# Reading the interface of a minibinder for pyrimidine 5'-nucleotidase

The starting design is a 67-residue helical minibinder that lays its second and third helices against the C-terminal region of a eukaryotic pyrimidine 5'-nucleotidase. All structures and binding effects here are computed, not measured.

Target sequence: MESGTAAANGADRPKKVFFFDIDNCLYPKSAKVHDLMADLIDQYFAKHLSLSYNEAVRLHKEYYQNYGLAIEGLVRHHEIDPLEYNSKVDDALPLEGIIKPNPQLRKLLQDVDRSQFRLWLFTNAYVTHGRRVIRLLEVEDQFDGITFCDYGAQPLLCKPHEDMFAKAMREAGVEDVNDCYFVDDSYQNCKKAQEIGWHTAHLVEEGSKVPRTPASKHQVRHLEELRIVFPEAFAPGE

Starting design: GLEEDRQRAIELFRKIVKAMKKGEDYRDYYEEASQIMSEYFSYEAYMAFFRAIIAAMEKTRKELAAQ

This is the structural model for those sequences.
């Protein structure tokens, strides 16, 4: 799997791309990876910035509220190495005991009509975390590429910034928004994707609050519902 | 009330299946049914409804392929 795959203009190459978020999408929110990540972020804040535990939690929440990502606040307001942060937070997650192969997910991905669609990962995580998750899920071979948030870049670029969606299209080699399909658990990411014109499904799993105003045209409670809301992605090629 | 919501969901299921058999777009019916099931029924009931739709879809595809 490679990032930055060049666009192809052949009748023999699938022109549509189905973009998949990774965290809390390809594995369930009930795995509580987000909670473990929050703990590691709080530890990083406390240790690296010499804060008490309570101060670390408060500042973490402040940066998340203000910027959508804790690392954005750290980069803006402190002298930190973003890749060192990633190694101490994301890469330190104990995923091997939590994320396991998922045959139902694998079957869903295999059932996508590959004569018409390529599969692409689209994540706000750094590439090392993203690749680790899909290897543990045993679905890495199903995806043609990955677009990730480059923690080494300044300024950081991530969903829901529209330039991040443009980056995903360039890297996947898709030019028409009508050829872009997307599933993500984030309300704001789905709202932006829908506004741009992507075919979008907002994943609202069991235990998550159904929003009063839909983020996108489609809302699904389980990834298997993609078969219903995007039947063209699962129809036989011939 | 809840009985009215149940009856509407059943009606929508029938419309979805009818549209599938005609090759018509069933998705507006599905979205309405999904909203009803999400808002007023348990997650287990929601998933049962979804699985019934999937089963109907597969049956329709097999019937068309056999022709």
């Amino acid at each position: 799997m490679e990032s930055g795959t060049a666009a192809a203009n052949g009748a023999d190459r699938p022109k549509k791309v189905f973009f998949f978020d990774i965290d809390n999408c390809l594995y369930p929110k009930s795995a509580k990876v987000h909670d473990l990540m929050a703990d590691l972020i709080d530890q990083y804040f406390a240790k690296h910035l010499s804060l008490s535990y309570n101060e670390a939690v408060r500042l973490h929440k402040e940066y998340y509220q203000n910027y959508g990502l804790a690392i954005e606040g750290l980069v803006r307001h402190h002298e930190i190495d973003p890749l060192e942060y990633n190694s101490k937070v994301d890469d330190a997650l104990p995923l091997e005991g939590i994320i396991k192969p998922n045959p139902q997910l694998r079957k869903l991905l295999q059932d996508v009509d590959r004569s018409q669609f390529r599969l692409w990962l689209f994540t706000n995580a750094y590439v090392t975390h993203g690749r680790r998750v899909i290897r543990l899920l045993e679905v890495e071979d199903q995806f043609d590429g990955i677009t990730f948030c480059d923690y080494g870049a300044q300024p950081l670029l991530c969903k829901p910034h529209e330039d991040m969606f443009a980056k995903a299209m360039r890297e996947a080699g898709v030019e028409d928004v009508n050829d872009c399909y997307f599933v993500d658990d984030s309300y704001q990411n789905c709202k932006k994707a829908q506004e741009i014109g992507w075919h979008t499904a907002h994943l609202v799993e069991e235990g998550s609050k159904v929003p009063r105003t839909p983020a996108s045209k489609h809302q699904v409670r389980h990834l298997e519902e993609l078969r219903i809301v995007f039947p063209e992605a699962f129809a036989p090629g011939e | 009330g809840l009985e009215e919501d149940r009856q509407r969901a059943i009606e929508l299921f029938r419309k979805i299946v009818k549209a599938m058999k005609k090759g018509e777009d069933y998705r507006d019916y599905y979205e309405e049914a999904s909203q009803i099931m999400s808002e007023y029924f348990s997650y287990e009931a929601y998933m049962a409804f979804f699985r019934a739709i999937i089963a109907a879809m597969e049956k329709t595809r097999k019937e068309l392929a056999a022709q």

Binder residues Y26, Y30, F50, I53, I54 and M57 gather around I228, on a target helix. The binder's Y30 and Y46 hydrogen-bond to target E225, its R27 forms a salt bridge with target E232, and its Y43 rests against target E206 and R221. Throughout, residues numbered above 200 are the target's, and every substitution is made in the binder, on the best design so far.

## 1. Y26W/I53E

Give me a call on Y26W/I53E: keep, cut, or indifferent?

Prediction: Cut; modelled binding worsens sharply.

In the starting design, Y26 hydrogen-bonds to the backbone of target I228, and both Y26 and I53 lean on that residue. The variant cannot be placed reliably. A charge beside this hydrophobic spot may be costly, as may the larger ring, but the two effects are not separated here.

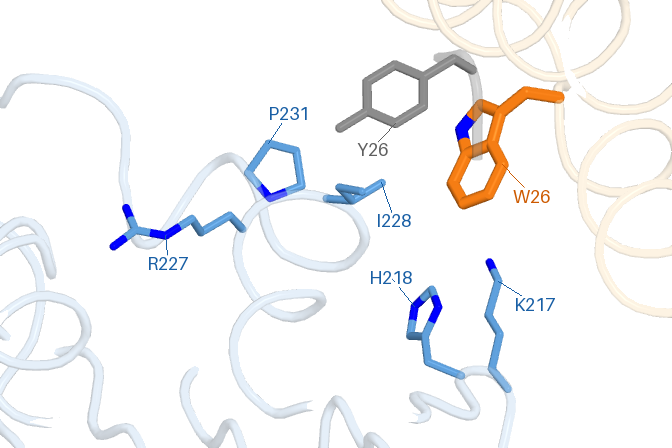
Y26W laid onto the earlier pose near target R227, I228 and P231, with the old side chain gray, the new one orange and target residues blue. Dashes in these pictures mark polar contacts in a single prediction; the discussion ignores those that don't recur across predictions.

## 2. Y26S

May I ask whether Y26S is bad news for binding?

Prediction: Yes, it's bad news; expected binding is weaker.

Serine loses the tyrosine's hydrogen bond and packing at target I228, probably because it is too short to reach. Binder R27 picks up a contact with target P231, which does not appear to compensate.

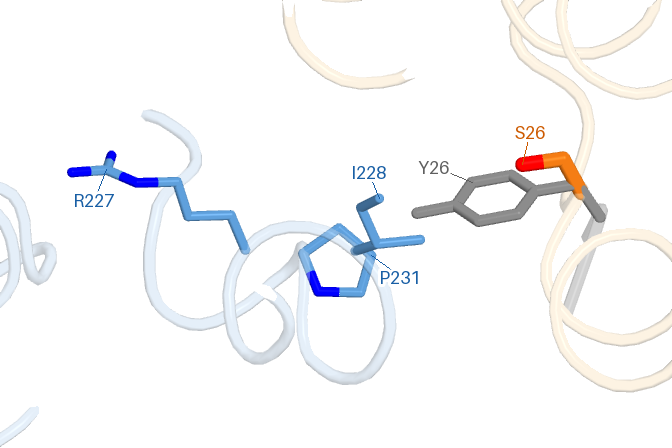
Y26S beside target R227, I228 and P231.

## 3. E31I

Is complex formation with the target favoured or disfavoured by E31I?

Prediction: Strongly favoured in the model.

E31 hydrogen-bonds to target H218, whereas isoleucine nestles against both K217 and H218. Though polar, these residues offer a hydrocarbon stem and a flat ring, which a nonpolar side chain can plausibly cover without the cost of stripping water from a carboxylate. E31I is carried forward.

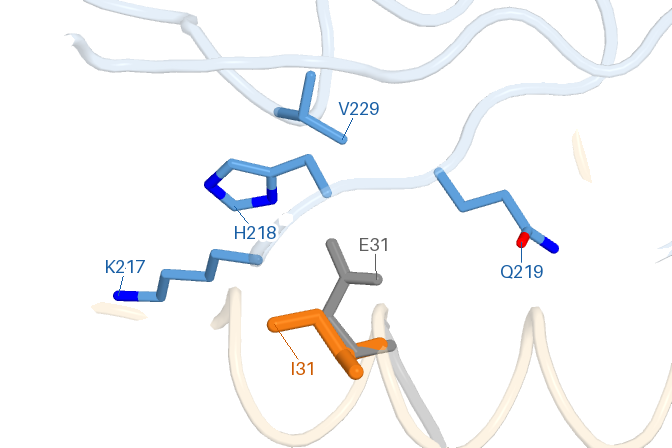
E31I with target K217, H218, Q219 and V229.

## 4. R27K/Y46R

What is the call on R27K/Y46R: keep, cut, or indifferent?

Prediction: Cut; computed binding falls far below that of the E31I design.

K27 preserves the hydrogen bond to the backbone of target V229 and the salt bridge to E232. R46 abandons the tyrosine's contacts with target R221 and E225 to pair with E206. Elsewhere, binder I31, Y43 and F50 lose touch with K217, R221 and I228 respectively, suggesting a broadly loosened interface.

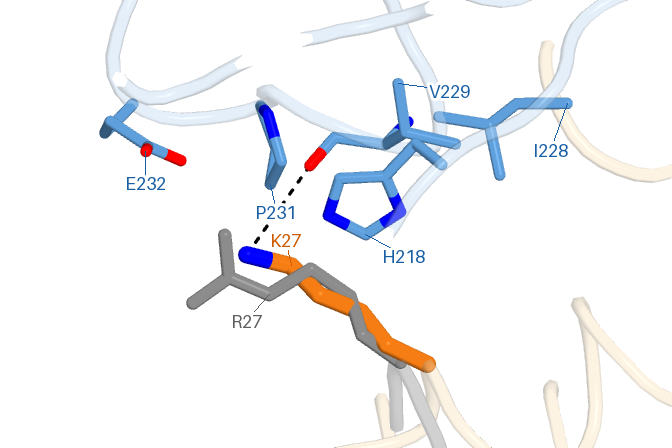
R27K among target I228, V229, P231 and E232.

## 5. Y30Q

If you don't mind my asking, is Y30Q bad news for binding?

Prediction: Yes, very bad news for modelled binding.

Y30 hydrogen-bonds to target E225 while its ring lies against I228 and V229. With glutamine, no dependable binding arrangement emerges. Glutamine can form hydrogen bonds too, so the likely loss is the ring's combination of nonpolar surface and a firmly positioned hydroxyl.

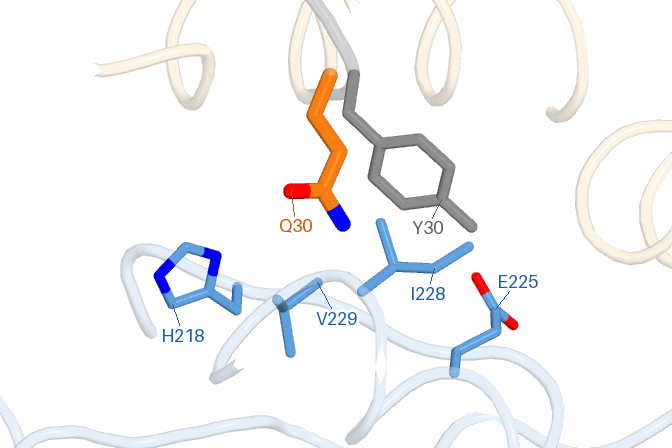
Y30Q laid onto the earlier pose, with target H218, E225, I228 and V229.

## 6. Y46L/M57L

Does Y46L/M57L favour or disfavour formation of the complex?

Prediction: It is expected to disfavour it.

L46 still meets target R221 but gives up the tyrosine's packing and hydrogen bond with E225. M57 rests on target R227 and I228, whereas L57 only grazes R227 and P231. Binder Y43, F50 and I54 find new contacts, though F50 leaves I228. Either substitution could account for the decline.

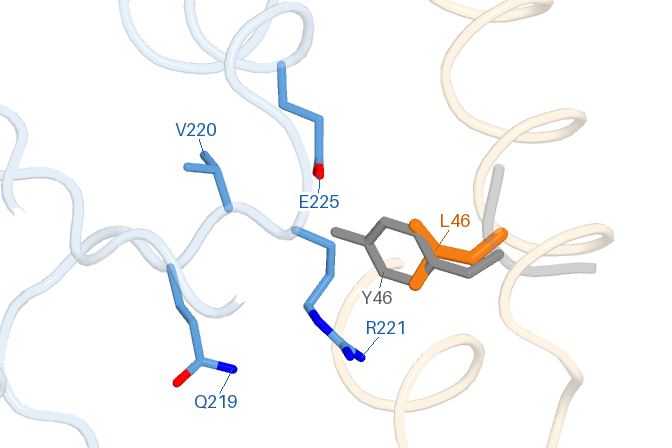
Y46L near target Q219, V220, R221 and E225.

## 7. Y30I/Y43K

Keep, cut, or indifferent: where does Y30I/Y43K land?

Prediction: Cut; predicted binding is much weaker.

The binder sits differently. I30 touches target E225, R227 and I228 but cannot supply the tyrosine's hydrogen bond. K43 leaves target E206 and R221 for A235 and a salt bridge with E238. One or both tyrosines probably help set the original orientation.

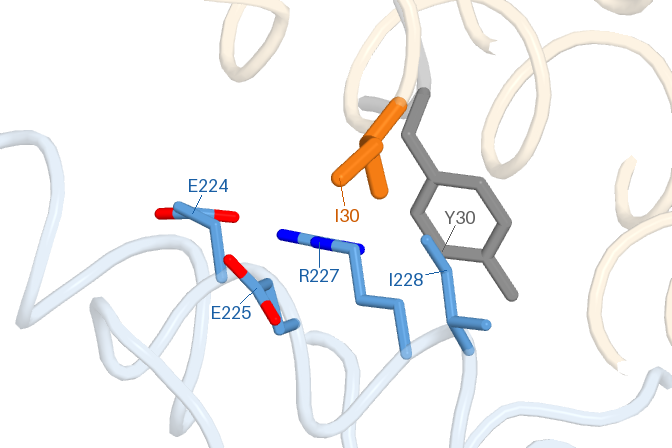
Y30I with the old binder laid onto the new pose, near target E224, E225, R227 and I228.

## 8. R27K

Could you tell me whether R27K alone is bad news for binding?

Prediction: No, neither good nor bad; computed binding is about the same.

Lysine retains the positive charge, the salt bridge to target E232 and the backbone hydrogen bond to V229, while its packing moves from V229 to P231. This points to Y46R as the main liability in variant 4. The best design so far keeps R27.

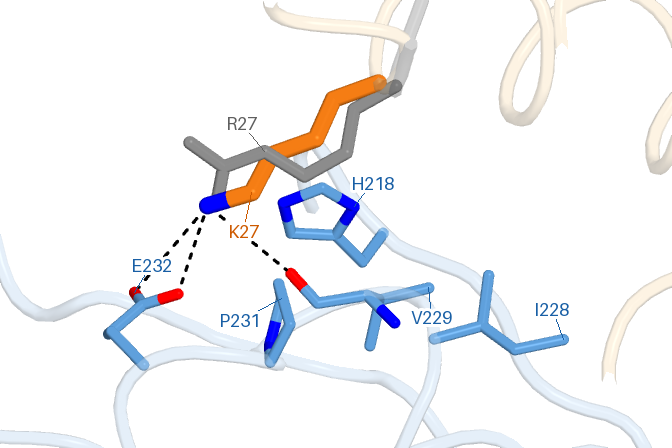
R27K alongside target V229, P231 and E232.

## 9. R27W/S38Y

Is association with the target favoured or disfavoured by R27W/S38Y?

Prediction: Heavily disfavoured in the model.

Beforehand, R27 engages target V229 and E232, and S38 just brushes V210, Q219 and R221. The variant has no trustworthy placement. Either large aromatic side chain might crowd the interface, but there are no reliable new contacts to test that idea.

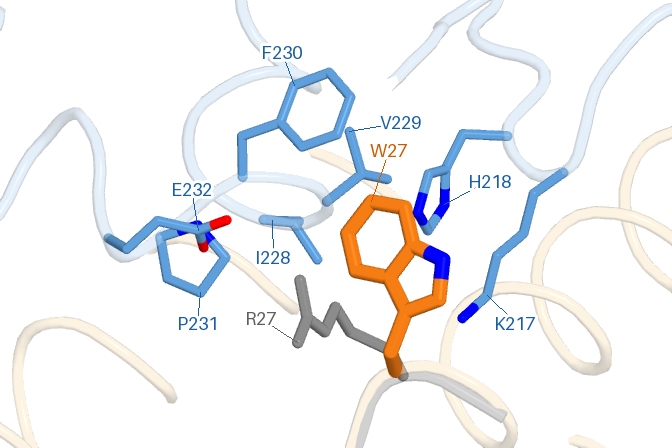
R27W laid onto the earlier pose, with target H218, V229, F230, P231 and E232.

## 10. F50P

Give me a verdict on F50P: keep, cut, or indifferent?

Prediction: Indifferent; modelled binding is essentially flat.

F50 spans target E224, E225 and I228. Proline reaches only E225, while binder I54 takes up contact with E224. The contacts do not readily explain this tolerance, especially as proline tends to disrupt helices. F50 stays.

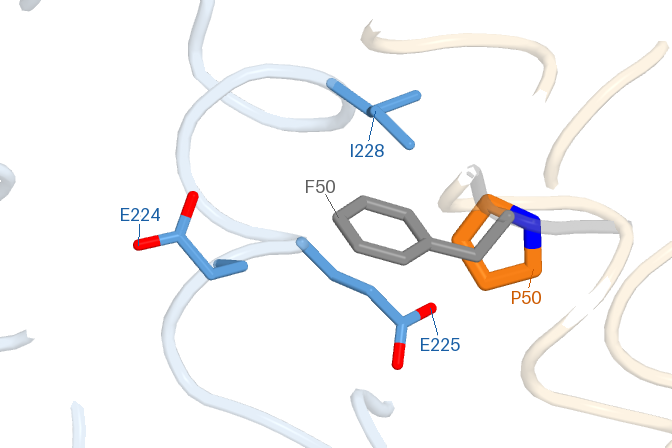
F50P facing target E224, E225 and I228.

## 11. Y43H/Y46A

May I ask if Y43H/Y46A spells bad news for binding?

Prediction: Yes; expected binding drops steeply.

H43 stays against target E206 but loses R221. A46 hardly reaches R221 and has none of the tyrosine's hold on E225, and the binder shifts. As in variants 4 and 6, a decline accompanies loss of the link between Y46 and E225, though Y43H may contribute.

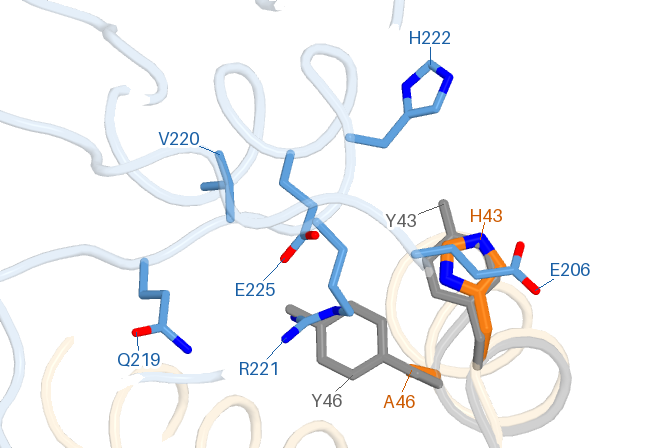
Y43H/Y46A near target E206, R221, H222 and E225.

## 12. Y43R/Y46K

Is complex formation favoured or disfavoured by Y43R/Y46K?

Prediction: Greatly disfavoured, as computed.

Both tyrosines lie against target R221, and with their replacements the model finds no convincing complex. Positive charges might seem suited to target E206 and E225, but they would also sit near that arginine. Repulsion and lost aromatic packing are both plausible causes.

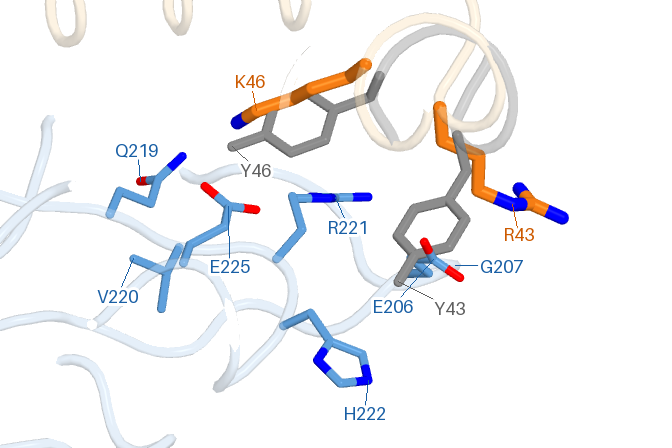
Y43R/Y46K with target E206, Q219, R221 and E225.

## 13. F50H/I54L

What is your call on F50H/I54L: keep, cut, or indifferent?

Prediction: Cut; predicted binding worsens.

H50 meets target E224, E225 and I228 as phenylalanine does, and L54 meets R227 and I228 as isoleucine does. With the partners unchanged, the contacts leave the decline unexplained.

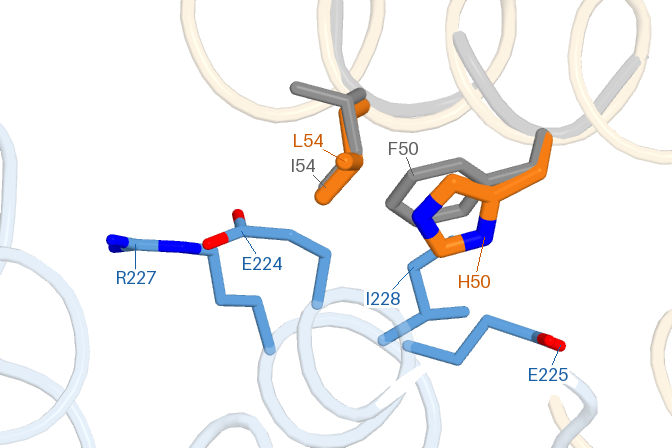
F50H/I54L against target E224, E225, R227 and I228.

## 14. Y26W/M57E

Would you mind saying whether Y26W/M57E is bad news for binding?

Prediction: Yes, it is; modelled binding weakens.

W26 touches target I228 without the tyrosine's backbone hydrogen bond, and E57 loses the methionine's contacts with R227 and I228. Binder R27 moves from V229 and E232 to I228 and P231. Either substitution may be costly. Since W26 can be placed here, I53E probably contributes to the larger setback in variant 1.

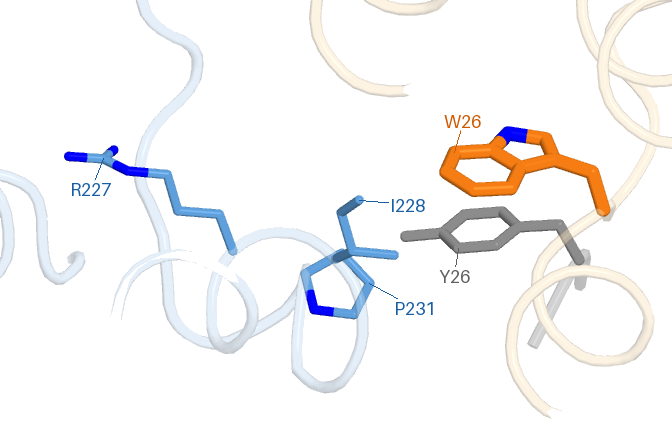
Y26W next to target R227, I228 and P231.

## 15. S38A/I54L

Does S38A/I54L favour or disfavour association with the target?

Prediction: It is expected to favour it.

Where serine only skims the target, A38 settles against V210, a natural partner for a methyl group. L54 maintains the contacts with target R227 and I228. The visible gain is at position 38, but leucine's shape may also matter, and neither is tested alone. Both join E31I in the best design so far.

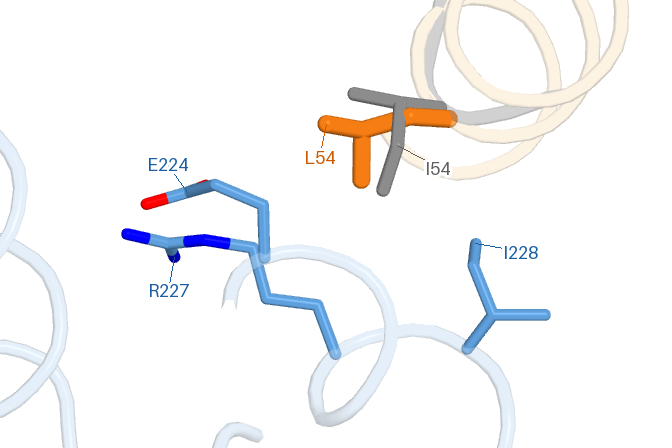
I54L beside target E224, R227 and I228.

## 16. F50H

Keep, cut, or indifferent: how does F50H alone fare?

Prediction: Cut; computed binding declines.

Histidine again keeps the contacts with target E224, E225 and I228, and the result suggests it is the liability in variant 13. Since proline is tolerated, losing phenylalanine is not explanation enough. Partly burying a polar ring may be the cost.

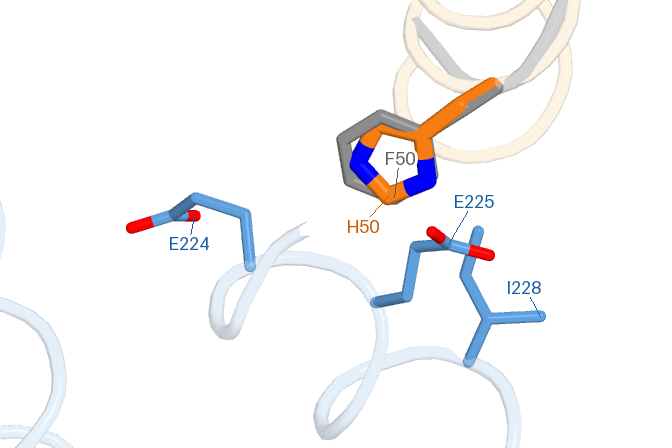
F50H with target E224, E225 and I228.

## 17. K18A

Might I ask whether K18A is bad news for binding?

Prediction: No, neither good nor bad; expected binding barely moves.

Position 18 lies on the binder's first helix, where neither lysine nor alanine makes lasting contact with the target, so little effect is unsurprising. The substitution is not carried forward.

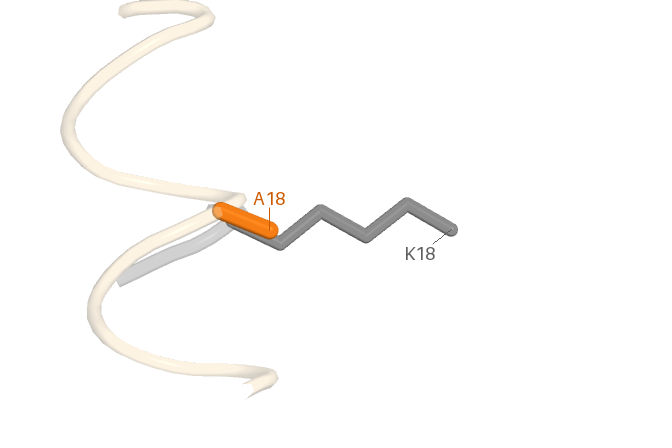
K18A, with no target residue close enough to draw.

## 18. R27H

Is complex formation with the target favoured or disfavoured by R27H?

Prediction: Neither; modelled formation is essentially unaffected.

Histidine keeps the packing and backbone hydrogen bond at target V229, adds contact with P231 and loses the salt bridge to E232. That salt bridge therefore seems dispensable when the neighbouring contacts hold. R27 is retained.

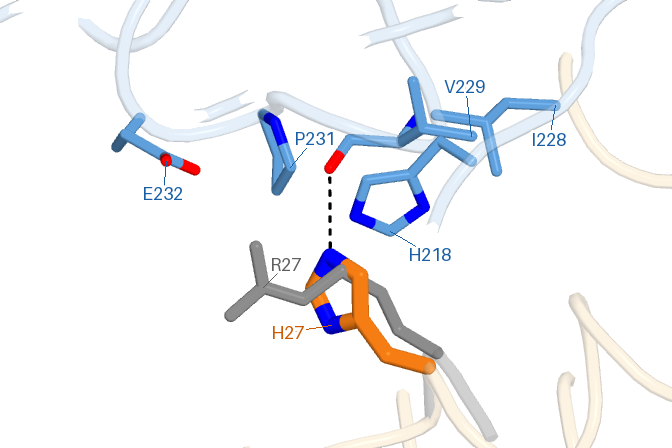
R27H among target I228, V229, P231 and E232.

## Which design ranks highest?

The overall best carries E31I/S38A/I54L. It is predicted to bind far better than the starting design, and its interface is modelled with confidence.

Final sequence: GLEEDRQRAIELFRKIVKAMKKGEDYRDYYIEASQIMAEYFSYEAYMAFFRAILAAMEKTRKELAAQ

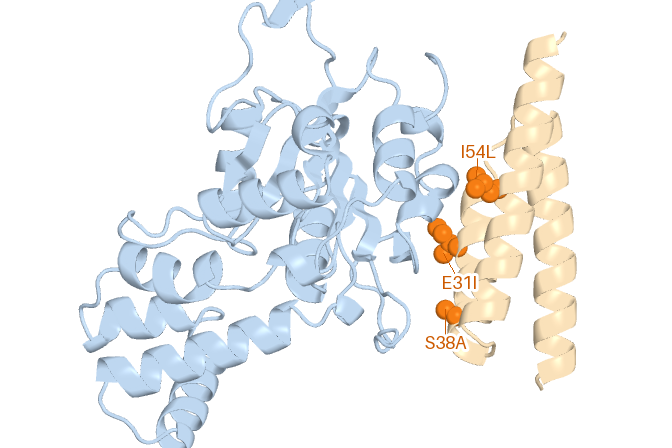
The whole final complex, with the target pale blue, the binder pale orange and the side chains changed by E31I/S38A/I54L as orange spheres.

## What does this target want from a binder?

The predictions favour tyrosines that combine packing with a hydrogen bond: binder Y26 at target I228, and Y30 and Y46 at target E225. Single substitutions support Y26 and Y30. The case for Y46, and for Y43 beside target R221, rests on paired changes.

Around them, the predictions favour nonpolar binder side chains: I53, L54 and M57 around target I228, A38 against V210 and, most clearly, I31 against K217 and H218. Binder position 27 accepts arginine, lysine or histidine, each hydrogen-bonding to the backbone of target V229. Position 50 tolerates phenylalanine or proline but fares worse with histidine.

The predictions argue against replacing the interface tyrosines, even with charges that could pair with the target's glutamates. Paired variants also caution against acidic residues at binder positions 53 and 57, and against bulky aromatics at 27 and 38 together.